The target is an NADH dehydrogenase FAD-containing subunit from Arcobacteraceae, or possibly one domain of it.

Target sequence: MSNLEVLKNSDFILCFGQFLANTNQDLVEAINSAKKENNAEVVYMHAVDSLALKDFYTQFIKYEAGSEEGISALLLDTLVNSSSETIQNYIEDLDIGYISAESSAGEEEFEEILEKSENKKSKVLYIGTDIFSHERVENIKKILSAIDKYSDFEVISENDFISNSEEIEEVEEILPFNGTVIYSYLDNQKDENIVYASASFSRIAKANDGDKIKLISGNKQTIKQLKVDETLQSTIAICATKNVGDDFLSCGYIYKPVKIERLED

Starting nanobody, numbered sequentially along the chain: EVQLVESGGGLVQTGDSLRLSCAASGSTDNISIMAWFRQAPGKQRELVARVFGSGYPNYADFAKVRFTISRDTAKQTVYLQMSSLRPEDTAVYYCAVKQDGVYYWGQGTQVTVSS

The two are predicted to dock like this:
């Protein structure tokens, strides 16, 4: 079965780390088919809060940029009831309170996942492309493989998430992403020179709709045009890229804290 | 890769029972799901039952009462016990496993239930 077929046949979907407000219509259509034909519930787990998606999901779990390893560990704790002794000991040793606090994803959100999914027959965890940009991706794969092996959720992804190791490492310290952040995503139908941002981001940047802005991270910089998008609500702005590596925004981890300089006349 | 061998199909009468068996062999590491699907002539393939790595069984609505799936992890074998068979259960029954994120299928076994 293809990933799209698995989604279409499901009645409960956790979507973790996939930006759904892009131009990928096949995935959105498969999820909408599940909602219409199976009365599927959709839990959207992402760092970017967009009003464009408010009618798409039945629950939104917003997490902090950088916290994806922690979120995957919270999913492991939530979805796996019985496992090998190695995995069980790892789960019991997790600092759930720390991870929940630093990721801003409350323990009650994960309890709600269990309550909503209890009577569902075909439960899916979709692992989005964002997850595979994280520097701790190899440990995340161990966590995802354990969920796939030991839960009653079917884990699917367009990326290879399989690990042969159950030796999961301790979740690394979750550092805050303060200030303004650029989220980079692949979309070959969007202008990669435009940063779409909320009014809040625009105020912090001291820049107006249409202005050129310089984005600075360490010794790297790039120039983009700011466009205000009223569907966005945080200090995370979005920027499409056509290819990985076109500039520093699309290399490595897809969330970049930046300093912003408005380019004046 | 995993290899799948189904057995136990056949011709039976309404009300009879059958037990299907599917043995997984070759590379059997990382099997997360073992399942039975069926396909009647002119219809789409549909899930009958599956068992997750947790041991949790999951059934289609038509199968909940009359069918039981079980897994022998030592033998890497999945069974489907079908009881109170009806003519609408007539189909090719396919064993499936999900290994390393990919579905693999057996060749299928015919079950025919006569009225």
């Amino acid at each position: 079965m293809s990933n799209l077929e698995v989604l279409k046949n499901s009645d409960f979907i956790l979507c973790f780390g996939q930006f759904l407000a892009n131009t990928n219509q096949d995935l959105v259509e498969a999820i909408n088919s599940a909602k219409k034909e199976n009365n599927a519930e959709v839990v959207y787990m992402h760092a970017v809060d967009s009003l464009a998606l408010k009618d798409f999901y039945t629950q939104f779990i917003k997490y902090e940029a950088g916290s994806e390893e922690g979120i995957s560990a919270l999913l492991l704790d939530t979805l796996v009831n019985s496992s090998s002794e190695t995995i069980q000991n790892y789960i019991e040793d997790l600092d759930i309170g720390y991870i929940s606090a630093e990721s801003s994803a409350g323990e009650e959100e994960f309890e709600e996942i269990l309550e909503k999914s209890e009577n569902k027959k075909s439960k899916v965890l979709y692992i989005g492309t964002d997850i595979f940009s994280h520097e701790r991706v190899e440990n995340i794969k161990k966590i995802l493989s354990a969920i796939d092996k030991y839960s009653d959720f079917e884990v699917i992804s367009e990326n290879d998430f399989i690990s042969n190791s159950e030796e999961i490492e301790e979740v690394e310290e979750i550092l805050p992403f303060n200030g303004t952040v650029i989220y980079s995503y692949l979309d070959n139908q969007k202008d990669e020179n435009i940063v779409y941002a909320s009014a809040s981001f625009s105020r912090i940047a001291k820049a107006n709709d249409g202005d050129k802005i310089k984005l600075i991270s360490g010794n790297k910089q790039t120039i983009k045009q700011l466009k205000v998008d009223e569907t966005l609500q945080s200090t995370i702005a979005i920027c499409a890229t056509k290819n990985v590596g076109d500039d520093f925004l699309s290399c490595g981890y897809i969330y970049k804290p930046v300093k912003i300089e408005r380019l004046e006349d | 890769e995993v290899q799948l061998v189904e057995s136990g199909g056949g011709l039976v009468q309404t009300g009879d029972s059958l037990r299907l068996s599917c043995a997984a062999s070759g590379s059997t590491d990382n099997i997360s799901i073992m399942a039975w699907f069926r396909q009647a002539p002119g219809k789409q393939r549909e899930l009958v039952a599956r068992v997750f790595g947790s041991g949790y069984p999951n059934y289609a609505d038509f199968a909940k009462v009359r069918f039981t799936i079980s897994r022998d992890t030592a033998k890497q074998t999945v069974y489907l016990q079908m009881s109170s068979l009806r003519p609408e259960d007539t189909a090719v029954y396919y064993c499936a496993v999900k290994q390393d994120g990919v579905y693999y299928w057996g060749q299928g076994t015919q079950v025919t239930v006569s009225s």

All structures and outcomes here are computed, with the effect of each substitution inferred from a modelled complex rather than measured.

The first trial makes G53P/Y103I in the starting nanobody, which serves as the reference. G53, in CDR2, only grazes the target's K149, while Y103, in CDR3, lies against target M1 and E154 and hydrogen-bonds to the latter. The prediction is that the pair greatly weakens binding. The variant cannot be placed reliably on the target, and the reference stands. Isoleucine lacks the tyrosine's ring and hydroxyl, and proline restricts a backbone that glycine leaves flexible, so either change could be responsible.

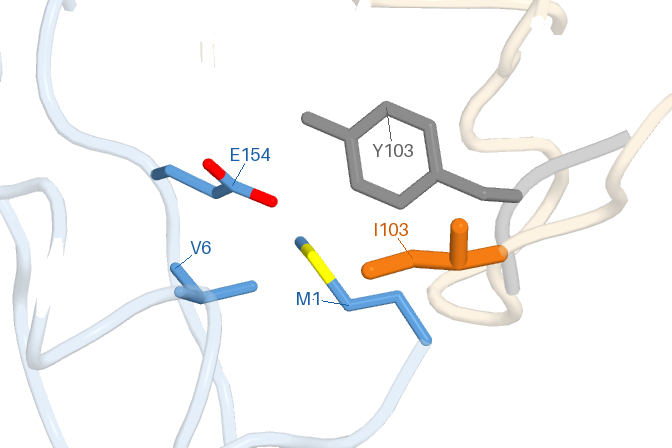
Y103I near target M1, V6 and E154, with the old side chain in gray, the new one in orange and target residues in blue. Here and below, any dashes link polar atoms that lie close in one sampled model; only those that persist from model to model count as bonds in the text.

The second trial is I33Y/R50Q. I33, in CDR1, rests against target E154, and R50, in CDR2, forms a salt bridge with that same glutamate and a hydrogen bond to target S122. Against the reference, this variant likely loses by a wide margin in predicted binding. No dependable complex emerges, and both substitutions are dropped. Glutamine can hydrogen-bond but cannot balance the charge of E154, and tyrosine may be too bulky for the space that isoleucine fills.

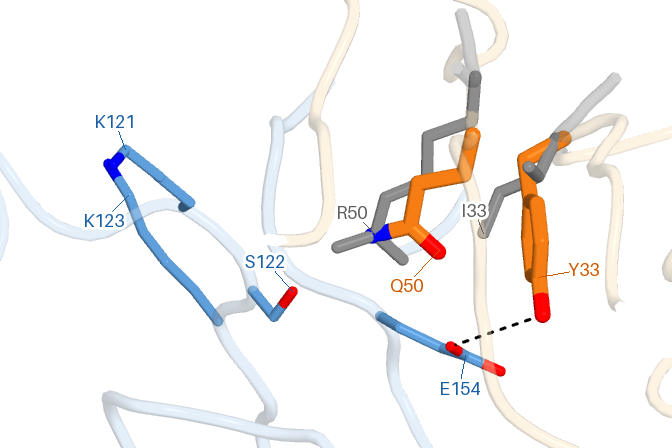
I33Y/R50Q with target K121, S122, K123 and E154.

The third trial, D100S/G101S, alters adjacent CDR3 residues. D100 lies against the target's I162, which G101 just brushes. The pair is classed as affinity-enhancing in the model, and the variant becomes the reference. S100 keeps the contact with I162, and S101 now reaches target F161. A small neutral side chain plausibly suits this hydrophobic patch better than a carboxylate, which is costly to strip of water, while serine at 101 offers surface that glycine lacks. This trial alone cannot divide the credit.

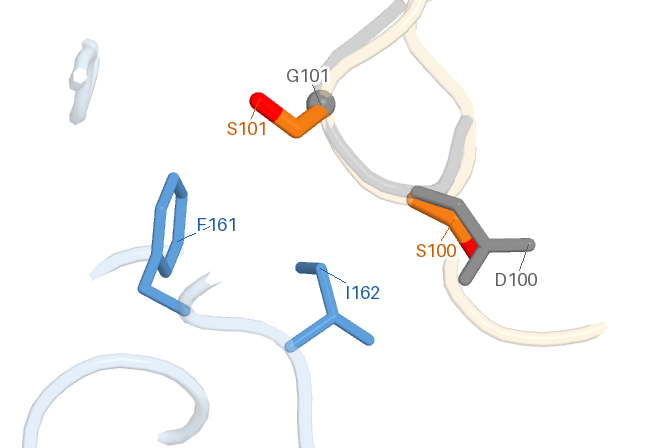
D100S/G101S beside target F161 and I162.

Next comes K98L, also in CDR3. The lysine lies along target E154, forms a salt bridge with it and donates a hydrogen bond to the backbone of target V155. Compared with the reference, predicted binding is far worse. The model finds no convincing placement, and K98 stays. Leucine retains a hydrocarbon chain but has no ammonium group, which suggests that the charged tip is what makes lysine valuable here.

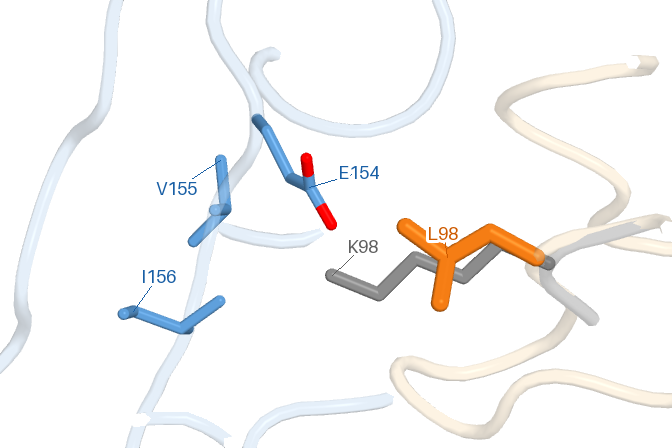
K98L, overlaid on the earlier design's pose, with target E154, V155 and I156.

The fifth trial, S32R, replaces a CDR1 serine that sits against target D148. Modelled engagement of the target falls sharply. The binding arrangement becomes uncertain, and the serine is retained. Arginine could in principle pair with the aspartate, but it is much longer than serine, and the next target residue, K149, is also positive. Crowding or repulsion may therefore outweigh any attraction.

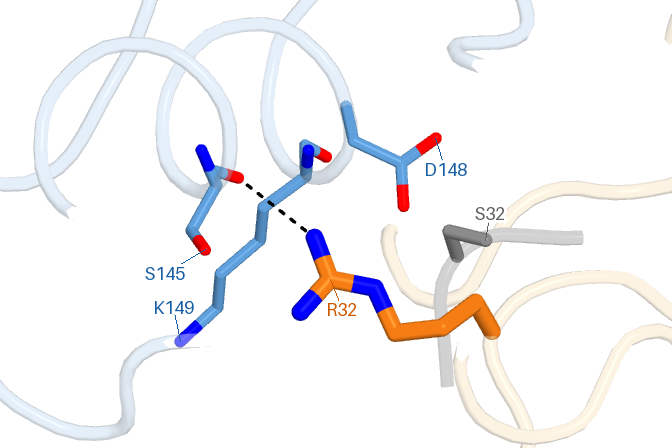
S32R with target S145, D148 and K149.

The sixth trial, R50Y/Y103G, changes the arginine that bonds to target E154 and S122 together with the tyrosine that meets target M1 and E154. The expectation from the model is much weaker binding. No well-defined complex results, and the reference is unchanged. The variant gives up both a positive charge and a hydrogen-bond donor beside E154, and glycine leaves nothing to cover M1, though these losses cannot be weighed separately.

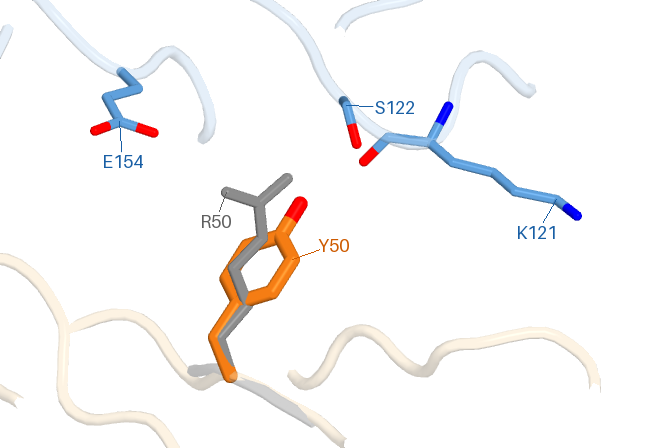
R50Y, overlaid on the earlier design's pose, with target K121, S122 and E154.

R50F then changes the same arginine alone, with its salt bridge to target E154 and its hydrogen bond to target S122. Set against the reference, it is predicted to lose heavily on binding. The variant has no trustworthy placement and is discarded. Phenylalanine is large but can make neither polar interaction. Every replacement tried at position 50 removes the charge, and this single substitution supports the inference that E154 needs a positive partner there.

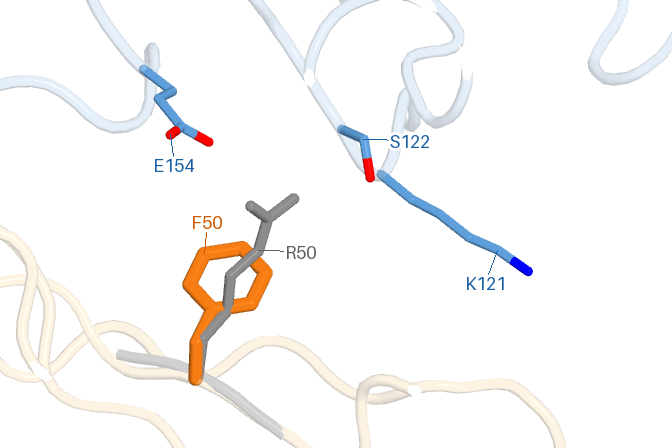
R50F, overlaid on the earlier design's pose, with target K121, S122 and E154.

The eighth trial is I33V/F52L. I33 contacts target E154, and the ring of F52, in CDR2, lies against target D152. The computed verdict is that the pair is strongly affinity-reducing. The model cannot settle on a complex, so neither substitution is kept. Both preserve hydrophobic character while shrinking the side chain, which hints that close fit matters in at least one of these positions.

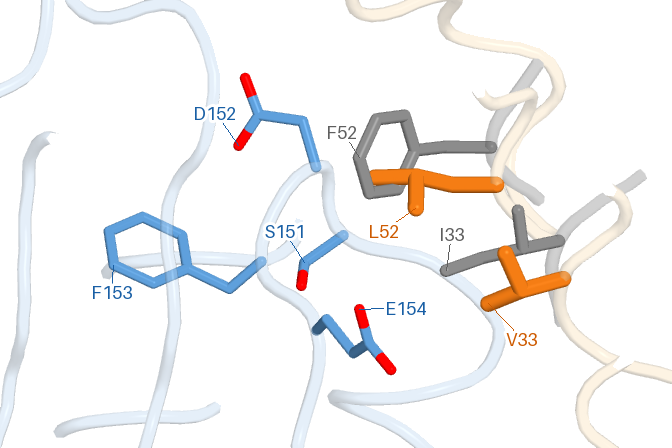
I33V/F52L with target S151, D152, F153 and E154.

The ninth trial makes N58E in CDR2, where the asparagine hydrogen-bonds to the backbone of target K121. Predicted binding comes out better than that of the reference, and E58 is carried forward alongside S100 and S101. The glutamate lies against target S122 and hydrogen-bonds to it. Nearby, the nanobody's Y56 takes up a hydrogen bond to the K121 backbone, and its F52 gains contact with target E154. The benefit may thus come from a small resettling of the whole loop. The target's lysines at 120, 121 and 123 probably also make this stretch hospitable to a negative charge.

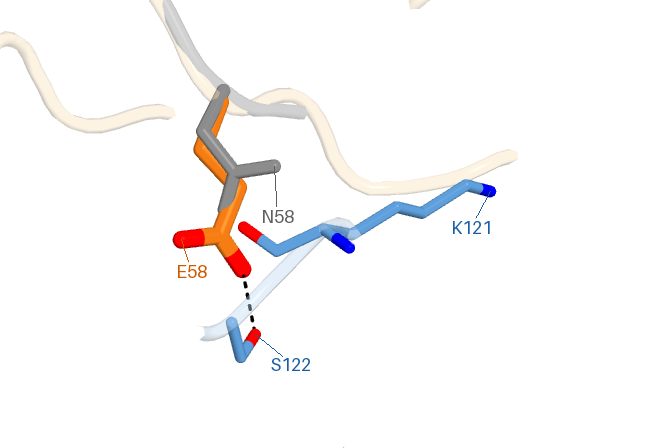
N58E beside target K121 and S122.

The tenth trial, S101G, returns to glycine the CDR3 serine that rests on target F161. The variant's predicted engagement of the target wanes markedly, and S101 is kept. The glycine makes only a glancing contact with target I162, and across the interface the nanobody's Y56 loses its hydrogen bond to the K121 backbone. Serine at 101 therefore appears to contribute in its own right, perhaps both by touching F161 and by limiting the loop's flexibility.

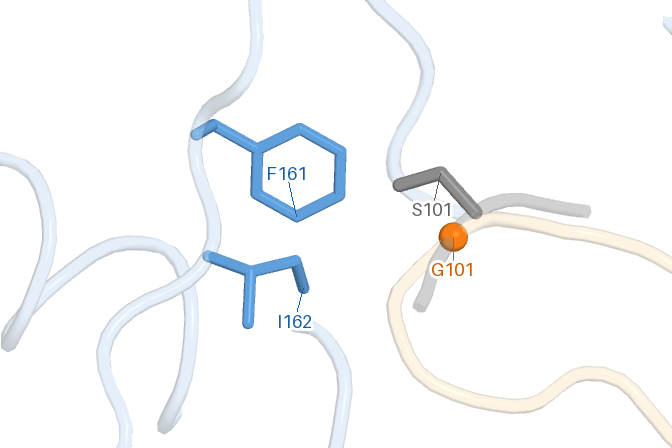
S101G with target F161 and I162.

S100D restores the starting aspartate at the neighbouring position, where serine contacts target I162. The model suggests that this severely weakens binding. It yields no reliable complex, and S100 remains. A carboxylate may be a poor neighbour for isoleucine, especially on a target that is acidic overall. The starting design does form a modelled complex with D100, however, so the size of the penalty seems to depend on the rest of the sequence.

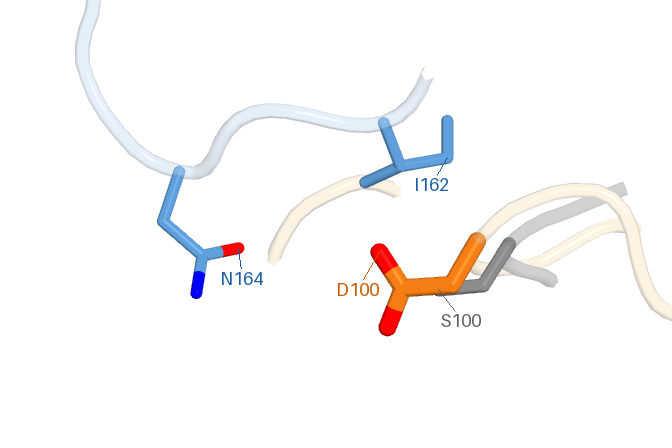
S100D with target I162 and N164.

The twelfth trial is Y56R/S100D. Y56, in CDR2, lies against target D152 and hydrogen-bonds to the backbone of target K121, while S100 contacts target I162. In predicted binding the variant roughly ties with the reference, which stays in place. R56 keeps the bond to the K121 backbone and adds a salt bridge and hydrogen bonding to D152, although it comes close to the like charge of target K123. D100 only skims target I162 and N164. Elsewhere in the nanobody, S54 gains contact with D152 and F52 loses contact with E154. Since S100D alone is so damaging, the arginine appears to compensate, plausibly through its pairing with D152. Whether it would help alongside S100 is untested.

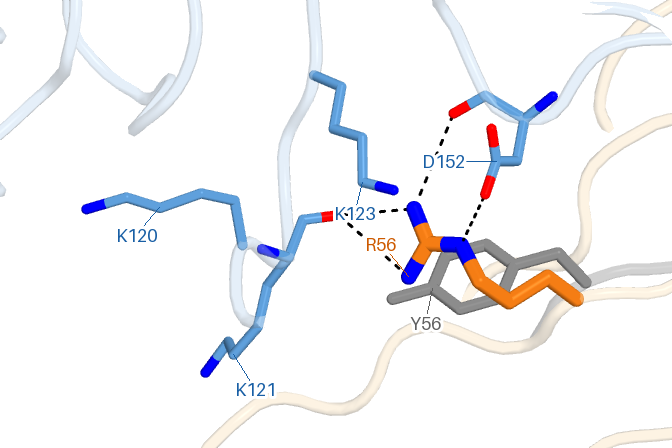
Y56R with target K120, K121, K123 and D152.

I33D/S101D places aspartate at two sites, where I33 meets target E154 and S101 meets target F161. The pair is rated as sharply affinity-reducing by the prediction. No credible placement is found, and the reference holds. An aspartate at 33 would face a glutamate of like charge, and one at 101 would press a charge against an aromatic ring. Either could account for the result.

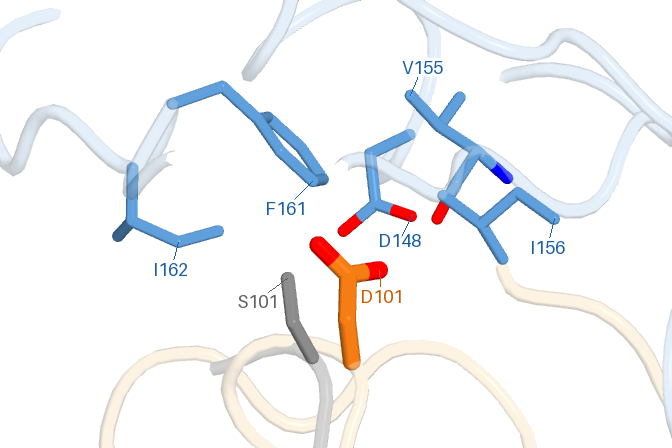
S101D, overlaid on the earlier design's pose, with target D148, V155, I156, F161 and I162.

The fourteenth trial, Y56F/Y103W, exchanges two tyrosines for other aromatics. Y56 contacts target D152 and bonds to the K121 backbone, while Y103 contacts target M1 and bonds to E154. Relative to the reference, computed binding is worse, and both tyrosines stay. F56 still lies against D152 and W103 against M1, but neither keeps its predecessor's hydrogen bond, and the nanobody's K98 loses its close packing with E154. The rings seem sufficient to preserve the complex, with the loss probably reflecting one or both missing hydroxyls, or the greater bulk of tryptophan.

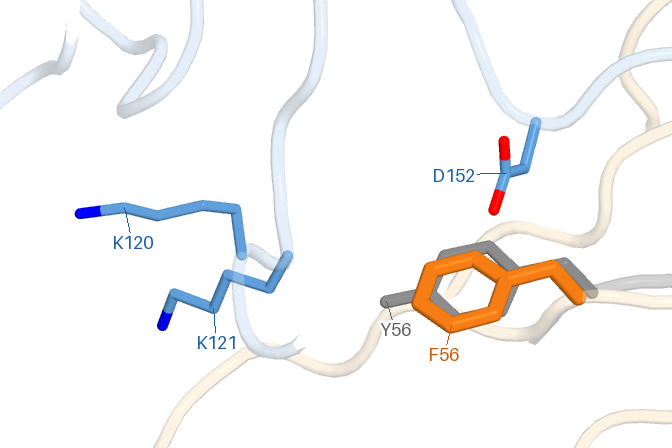
Y56F with target K120, K121 and D152.

In the fifteenth trial, I33V alone shortens the CDR1 isoleucine that rests against target E154. Engagement of the target is predicted to drop steeply. The complex is no longer modelled with any certainty, and I33 is retained. The contacts do not readily explain so large an effect from one carbon, though an exact fit beside E154 would be consistent with the tyrosine and aspartate variants as well. This substitution could by itself account for the I33V/F52L result, which leaves the effect of F52L unknown.

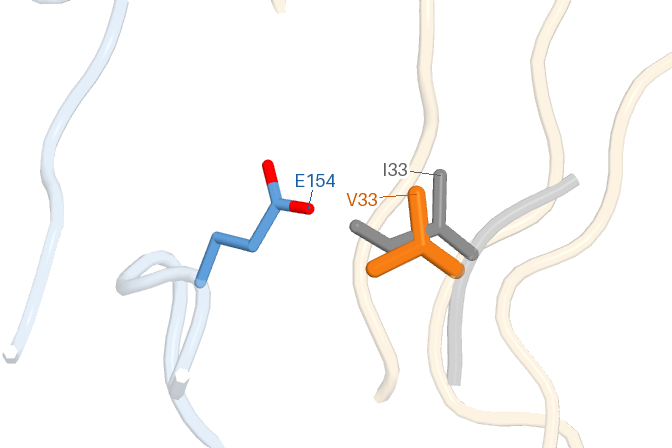
I33V beside target E154.

The best design overall is the reference established in the ninth trial, carrying N58E/D100S/G101S. Its interface is modelled with confidence, and its predicted binding is far better than that of the starting nanobody.

Final sequence: EVQLVESGGGLVQTGDSLRLSCAASGSTDNISIMAWFRQAPGKQRELVARVFGSGYPEYADFAKVRFTISRDTAKQTVYLQMSSLRPEDTAVYYCAVKQSSVYYWGQGTQVTVSS

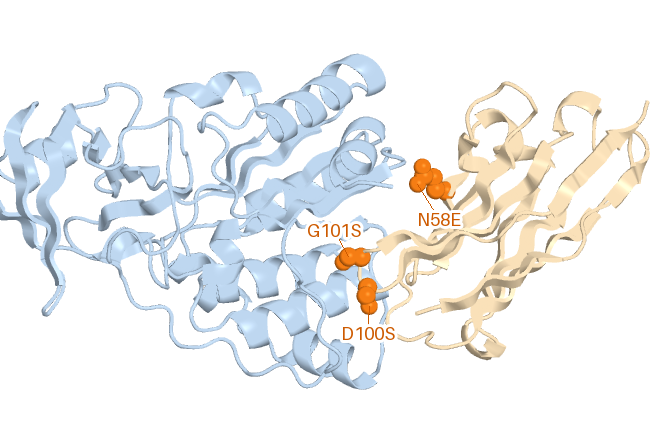
The whole final complex, with the target in pale blue, the nanobody in pale orange and the side chains that differ from the start as orange spheres.

The predictions favor a binder organized around the target's E154. Positive side chains at nanobody positions 50 and 98 pair with this glutamate, isoleucine at 33 fits against it, and tyrosine at 103 hydrogen-bonds to it while covering target M1. F52 spans target D152, F153 and E154, although its importance is not isolated. Toward target K121 and S122, the predictions favor glutamate at 58 and a hydrogen-bond donor at 56, either tyrosine or possibly arginine, which can also pair with target D152. Against target F161 and I162, they favor small neutral serines at 100 and 101.

The changes to avoid, on the same computed evidence, are removing the positive charge at 50 or 98, trimming the isoleucine at 33, putting arginine in place of the small serine at 32, and returning to glycine at 101 or to an uncompensated aspartate at 100. Charge appears useful on this target where the side chain can reach a suitable partner, and a nearby opposite charge is not enough to ensure that.